The target was a Zn-ribbon domain-containing OB-fold protein from Pseudomonadota, possibly a single domain of it, and the starting design was an 86-residue minibinder.

Target sequence: MQHATLPHPVPTPLSQPFWDGCRRRQITLQRCDDCGRFRFYPCEACPYCRSRDCTWTEIDARGTVYSWIIVRRSVDAVWQARAPYIAGIIELDIQKGLLIPAIVIDCPVDSVRAGMPVEVTFEQTDASTVVPRWRPVS

Starting design: GKEILELIEELIEKLGKKKEENPDEDEEEKLSDPDDPDFRVEAKLNKDGEIHIEIPPQGIEFQIYPKDKKSYKLQIEIIQIFLFNF

Predicted starting complex, target first:
Amino acid sequence: MQHATLPHPVPTPLSQPFWDGCRRRQITLQRCDDCGRFRFYPCEACPYCRSRDCTWTEIDARGTVYSWIIVRRSVDAVWQARAPYIAGIIELDIQKGLLIPAIVIDCPVDSVRAGMPVEVTFEQTDASTVVPRWRPVS
Amino acid sequence: GKEILELIEELIEKLGKKKEENPDEDEEEKLSDPDDPDFRVEAKLNKDGEIHIEIPPQGIEFQIYPKDKKSYKLQIEIIQIFLFNF
């Protein structure tokens, strides 16, 4: 049985606004109303100041490659057909230390480098699901 | 597999120790699950710090570049998210 959900986490009520944003082709993250910091993994309380007041905010989704791996074979038939591919972590330009997990596309696997600039693009994977992908700028 | 991440982490730790002792040499290591000896992980560490990992029974193959502890922790997170759907 193949998994077609990587990197496609199951939406929860707390994470639903992120996925709603993806359907609008926007990256939408929680921004703490008290300290102003963004976070990627949805939480009810700010991990920096513990405020429970946040606003889901559409952001300028440009960043740089922070860390990555190269996948050459996978058990998931959908992802095996895409191999080799780059799975990584992007640091978003809007906030130092703001990291988002990512699949990097349109990049030869031997060309990826730390600090490489990337921008978001969106892939529709079925009738109701849109997920982010990241590609080199220029 | 269960505990696959534990085997991968143990393997990387062993290769890191070998690299500290012999920094100019490629190193190789293999581990298996003692409860399932057909389940094994193989890794090669080259002199440039690249680790090539294979899990032959599952047909999984990937490369990581753990330059320091922060990079390593993030690469483990990438493996969890993208290879094992955690």

The binder's fourth strand lay along a target strand, with E61 and Q63 forming backbone hydrogen bonds to target I70, R72 and R73. Its second helix set L74, I78, I81 and F82 against a largely nonpolar target surface including I69, A87, I89, P101 and I103.

All structures and binding changes were computed predictions, with nothing measured in the lab. Each round mutated the best binder so far, called the template, and was compared with it.

## Round 1

In Q58I+E61W+K70M, Q58 had grazed target V75, E61 had paired with target R72 and R73, forming a salt bridge to the latter, and K70 had hydrogen-bonded to target Y66. The variant was predicted to bind much worse and was discarded. It could not be placed reliably, so the lost salt bridge was only one possible cause.

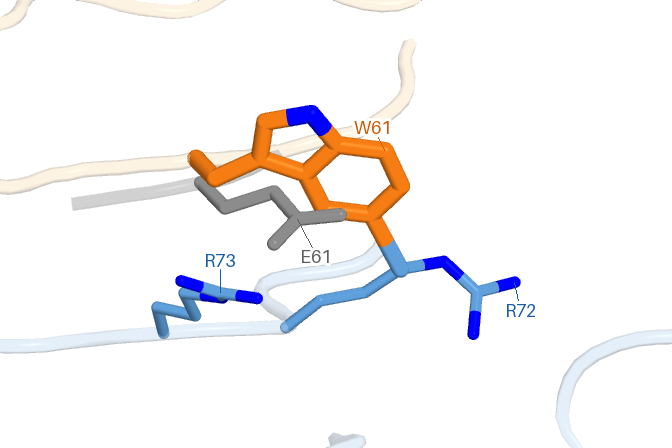
E61W near target R72 and R73, with the old side chain gray, the new one orange and target residues blue. Each close-up shows one of several predicted models, with close polar atoms joined by dashes; the discussion ignores those that don't recur across predictions.

## Round 2

Y65P replaced a loop tyrosine that rested on target W68 and I70. This design was predicted to bind better and became the template. P65 retained only the W68 contact, while binder F62 shifted from target V71 to I69 and binder I78 reached target S67. Proline may have stiffened the loop leaving the strand, offsetting several lost contacts.

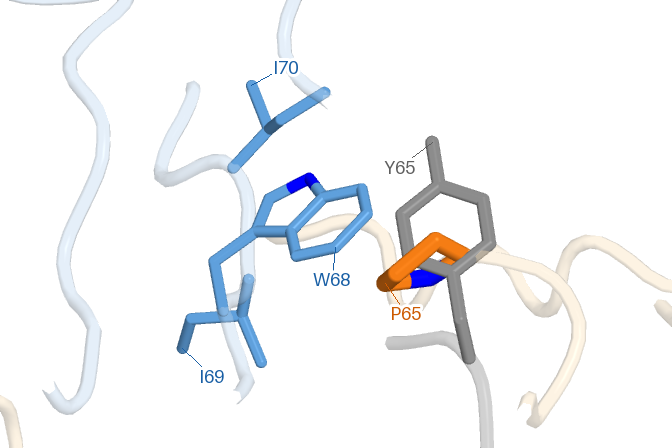
Y65P beside target W68, I69 and I70.

## Round 3

K69V altered a loop lysine lying against target Y66. Predicted binding was worse, and the template stood. Valine made no lasting contact, probably because it lacked lysine's reach to the aromatic ring.

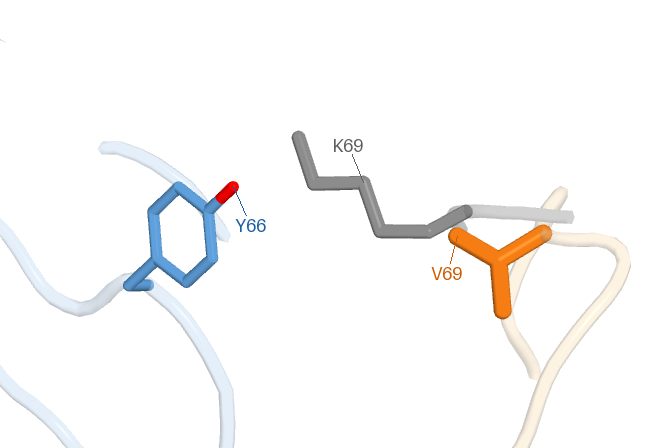
K69V and target Y66.

## Round 4

E61D+Q63M+K69V+I81M changed the strand residues facing target R72 and R73, the lysine on target Y66 and an isoleucine on target P101. The combination was predicted to bind far worse and was dropped. Backbone pairing and the P101 contact survived, but the R73 salt bridge, the side-chain hydrogen bond to R72 and the Y66 contact disappeared. These losses may have added up.

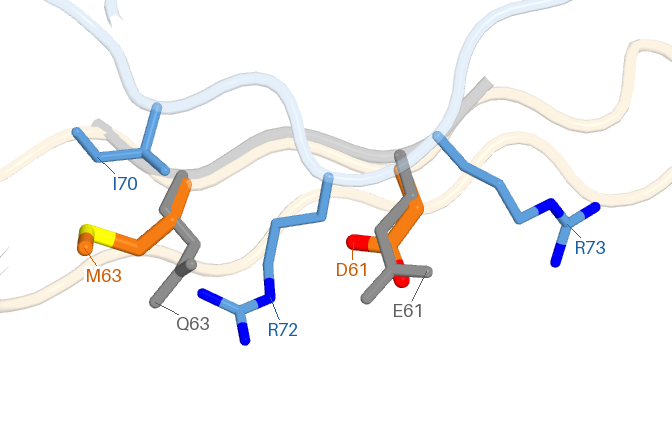
E61D and Q63M with target I70, R72 and R73.

## Round 5

E77Q neutralized a helix glutamate that hydrogen-bonded to target Y41. Predicted binding was about the same, so the template was retained. Q77 had no persistent target contact, suggesting that the bond contributed little.

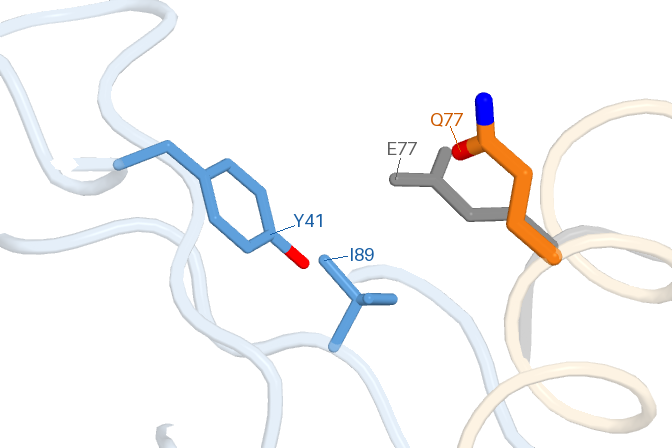
E77Q near target Y41 and I89.

## Round 6

F62M+Q75A+I79M+L83F covered F62, Q75 and I79, which all touched target I69 (I79 only lightly), and L83, which met target V71. Q75 also hydrogen-bonded to target S67. The variant was predicted to bind much worse and was rejected. No dependable binding arrangement emerged, perhaps because so much packing around I69 and V71 changed at once.

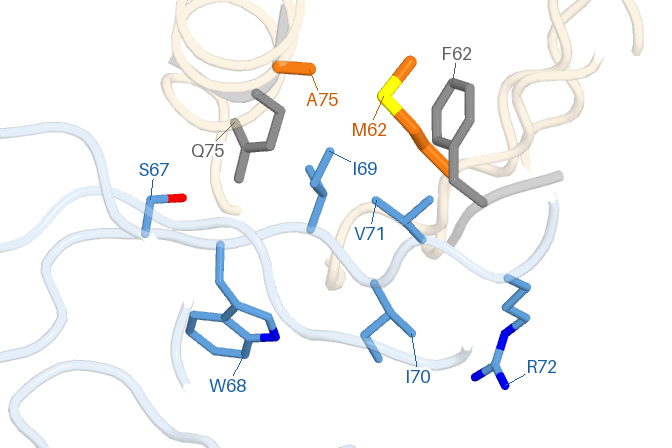
F62M and Q75A along target S67 to R72.

## Round 7

E61N+Q63L+F82H+L83W replaced both strand partners of target R72, the phenylalanine on target L6, A87 and P101 to I103, and the leucine on target V71. Binding was predicted to be far worse, leaving the template in place. The binder's position was too uncertain to assign contacts. A polar histidine plausibly suited the nonpolar patch poorly, but its effect was not isolated.

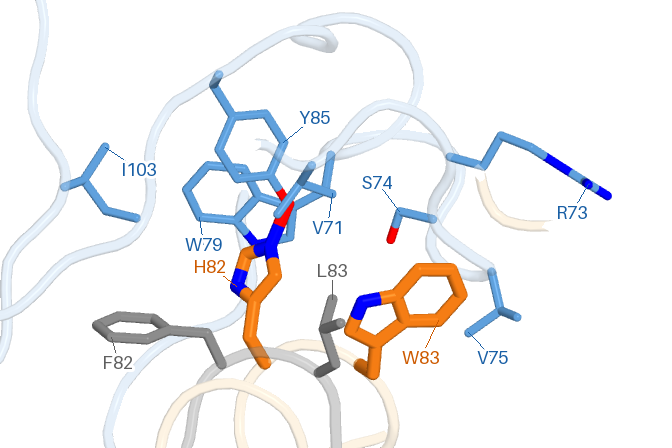
F82H and L83W among target residues including V71, Y85 and I103.

## Round 8

Before E54D+F62Y+P65F+I79N, E54 had brushed target R73, F62 and more faintly I79 had touched target I69, and P65 had rested on target W68. This design was predicted to bind far worse and was set aside. Y62 added target V71, and F65 added I70 and a backbone bond to W68. However, the binder shifted, and its helix lost contacts with target Y66 and S67, which may have outweighed those gains.

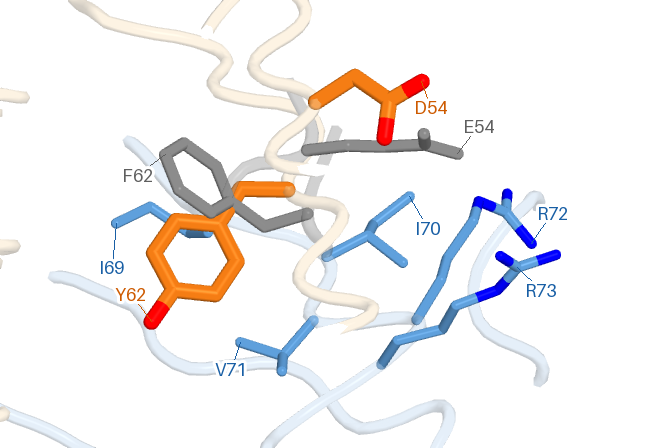
F62Y and E54D with target I69 to R73.

## Round 9

E77H again replaced the hydrogen-bond partner of target Y41. The prediction was essentially unchanged, as was the template. Histidine preserved the bond yet fared like glutamine, which had lost it, implying a tolerant position.

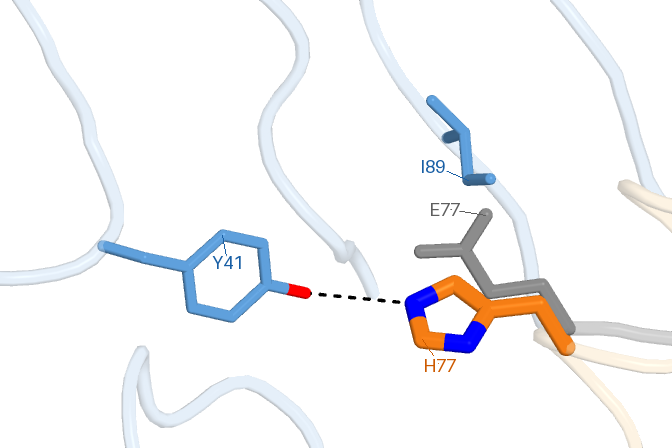
E77H near target Y41 and I89.

## Round 10

S32P+Q58I+K69D changed a serine without stable target contact, the glutamine grazing target V75 and the lysine on target Y66. The variant was predicted to bind worse and was not kept. P32 and I58 added nothing, D69 left Y66, and binder E77 lost its bond to target Y41. As in round 3, a shorter residue at position 69 was a likely contributor.

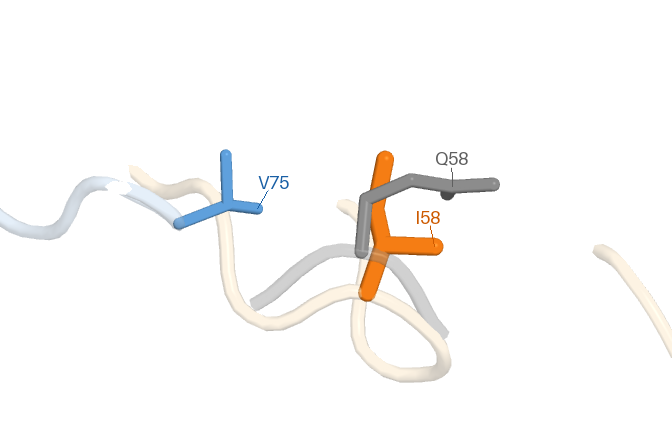
Q58I beside target V75.

## Round 11

E54A+E61K+F82W+L83M removed two glutamates near target R73, including its salt-bridge partner, and altered the residues on the target's A87 and P101 patch and on V71. Much worse binding was predicted, and the template remained. No trustworthy complex was obtained. Lysine facing arginines could have been repelled, or tryptophan could have been too large.

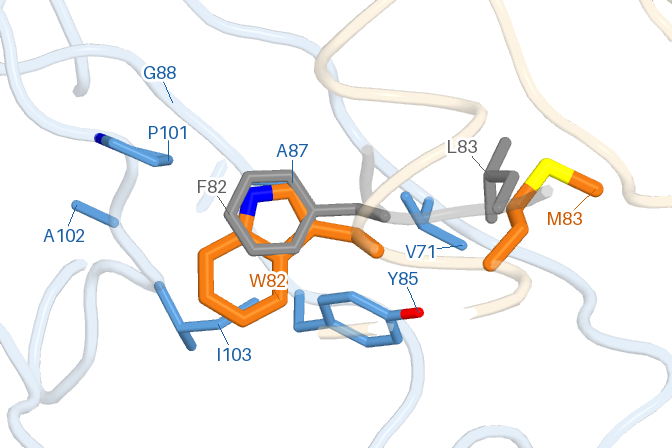
F82W and L83M with target residues including V71, A87, P101 and I103.

## Round 12

In D33L+I60L+F62I+Q63T, D33 had made no regular target contact, I60 had lain on target V75, F62 had met target I69, and Q63 had bonded to target I70 and R72. The design was predicted to bind better and was adopted as the template.

T63 kept both bonds, I62 packed against target V71, L60 only skimmed the target, and L33 stayed clear. Binder G59 gained a backbone bond to target R73, while binder Q75 and E77 lost their hydrogen bonds. Isoleucine and threonine are beta-branched and favor strands, so they may have steadied the pairing, although neither was tested alone.

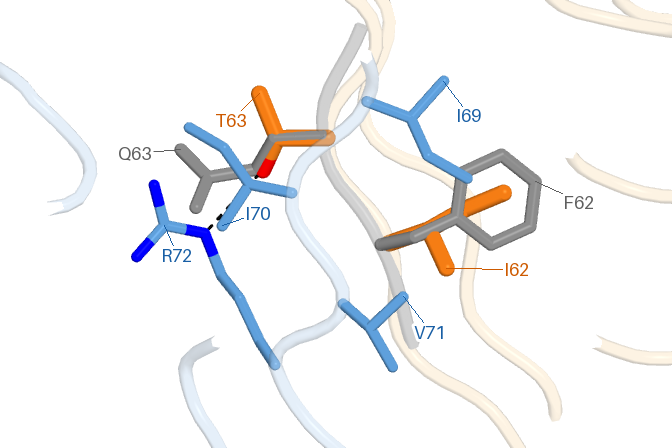
Q63T and F62I against target I69 to R72.

## Round 13

K19F+F39I+L74H changed two residues lacking sustained target contact and a helix leucine on target Y66, S67 and I89. Predicted binding was better, and all three mutations entered the template. H74 kept Y66 and I89, binder I62 gained target I69, and F19 and I39 remained off the interface. The contacts did not reveal which mutation helped.

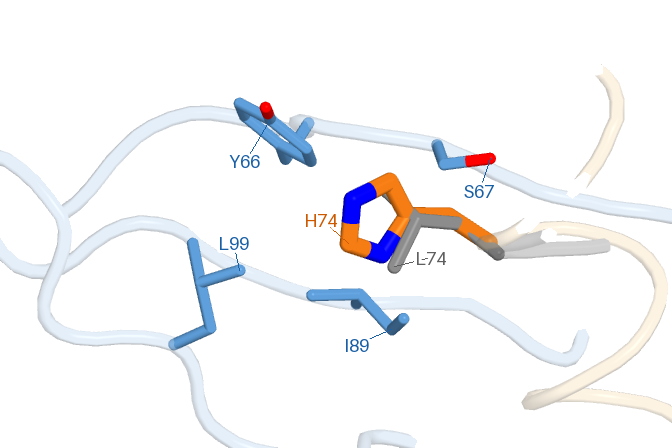
L74H with target Y66, S67, I89 and L99.

## Round 14

Q58L+I62F+I81E replaced a glutamine skimming target R73 and V75, the isoleucine spanning target I69 and V71, and the isoleucine on target P101. This variant was predicted to bind worse and was discarded. L58 only grazed V75, F62 lost V71, and E81 kept P101 while hydrogen-bonding to target Y41. That bond apparently did not repay the reduced packing or the charge beside a nonpolar surface.

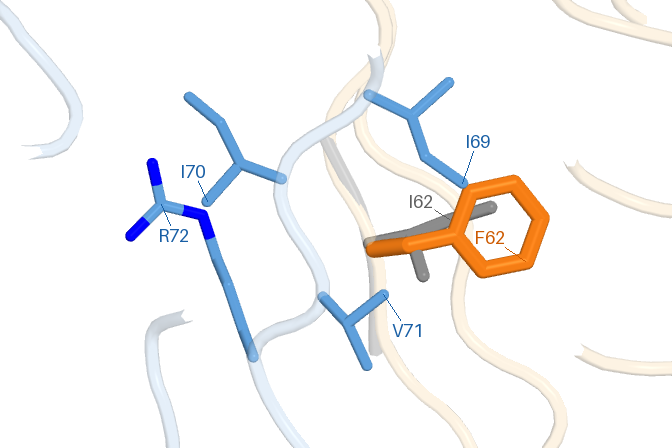
I62F against target I69 to R72.

## Round 15

G59K+L60F+N85R altered two strand residues lightly touching target R73 and V75, and an asparagine on target L6. The prediction was for far worse binding, so the template held. K59 and F60 stayed marginal and lost V75, and R85 left L6. Added bulk and positive charge near R73 may have been unfavorable.

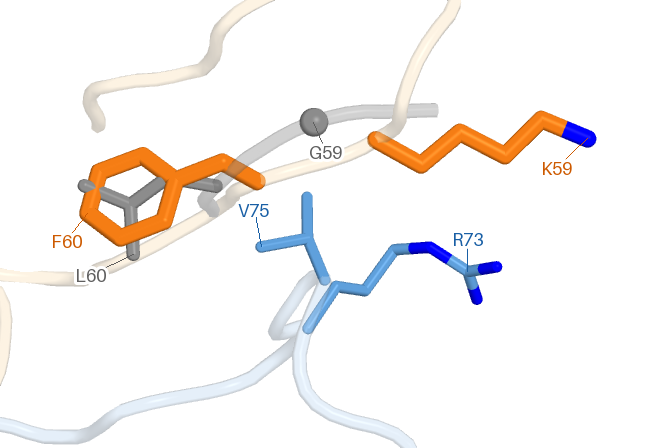
G59K and L60F near target R73 and V75.

## Round 16

G59S added a small side chain to the glycine bordering target R73 and V75. It was predicted to bind worse and was not adopted. S59 brushed target R73 and S74, and binder I62 lost target I69. Glycine may have allowed a backbone shape that neither serine nor lysine readily took.

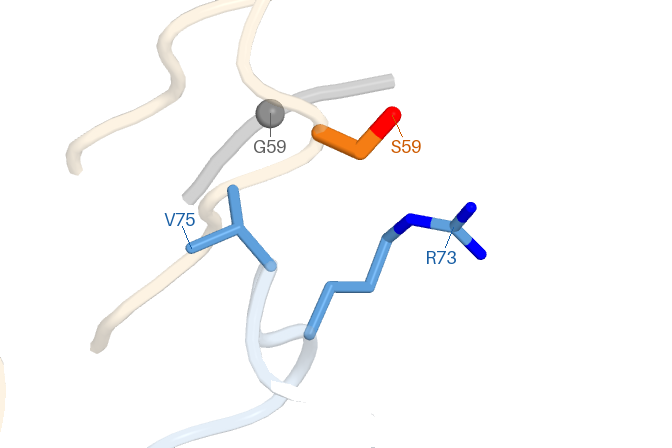
G59S near target R73 and V75.

## Final design and target preferences

The best design came from round 13 and carried K19F+D33L+F39I+I60L+F62I+Q63T+Y65P+L74H. It was predicted to bind far better than the start, with a confidently modelled interface.

Final design: GKEILELIEELIEKLGKKFEENPDEDEEEKLSLPDDPDIRVEAKLNKDGEIHIEIPPQGLEITIPPKDKKSYKHQIEIIQIFLFNF

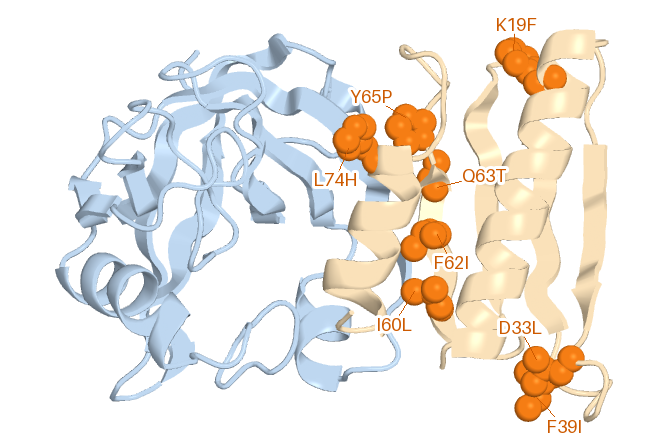
The final complex, with the target pale blue, the binder pale orange and side chains differing from the start as orange spheres.

The predictions favored a binder strand paired with target I70 to R73: E61 facing the arginines, a branched nonpolar residue at 62 across target I69 and V71, and a hydrogen-bonding residue such as T63 beside target R72. Single mutations supported glycine at binder position 59, proline at 65 and a long lysine at 69 reaching target Y66.

On the binder helix, the favored design placed nonpolar I78, I81, F82 and L83 over the target surface formed by I69, V71, A87 to I89 and P101 to I103, with H74 against target Y66 and I89. Binder position 77 tolerated different polar residues.

The predictions argued against replacing G59 or shortening K69. They also disfavored positive charge near target R73, polar residues at binder positions 81 and 82, and bulkier ones at 82 and 83, though that evidence came only from combined mutations.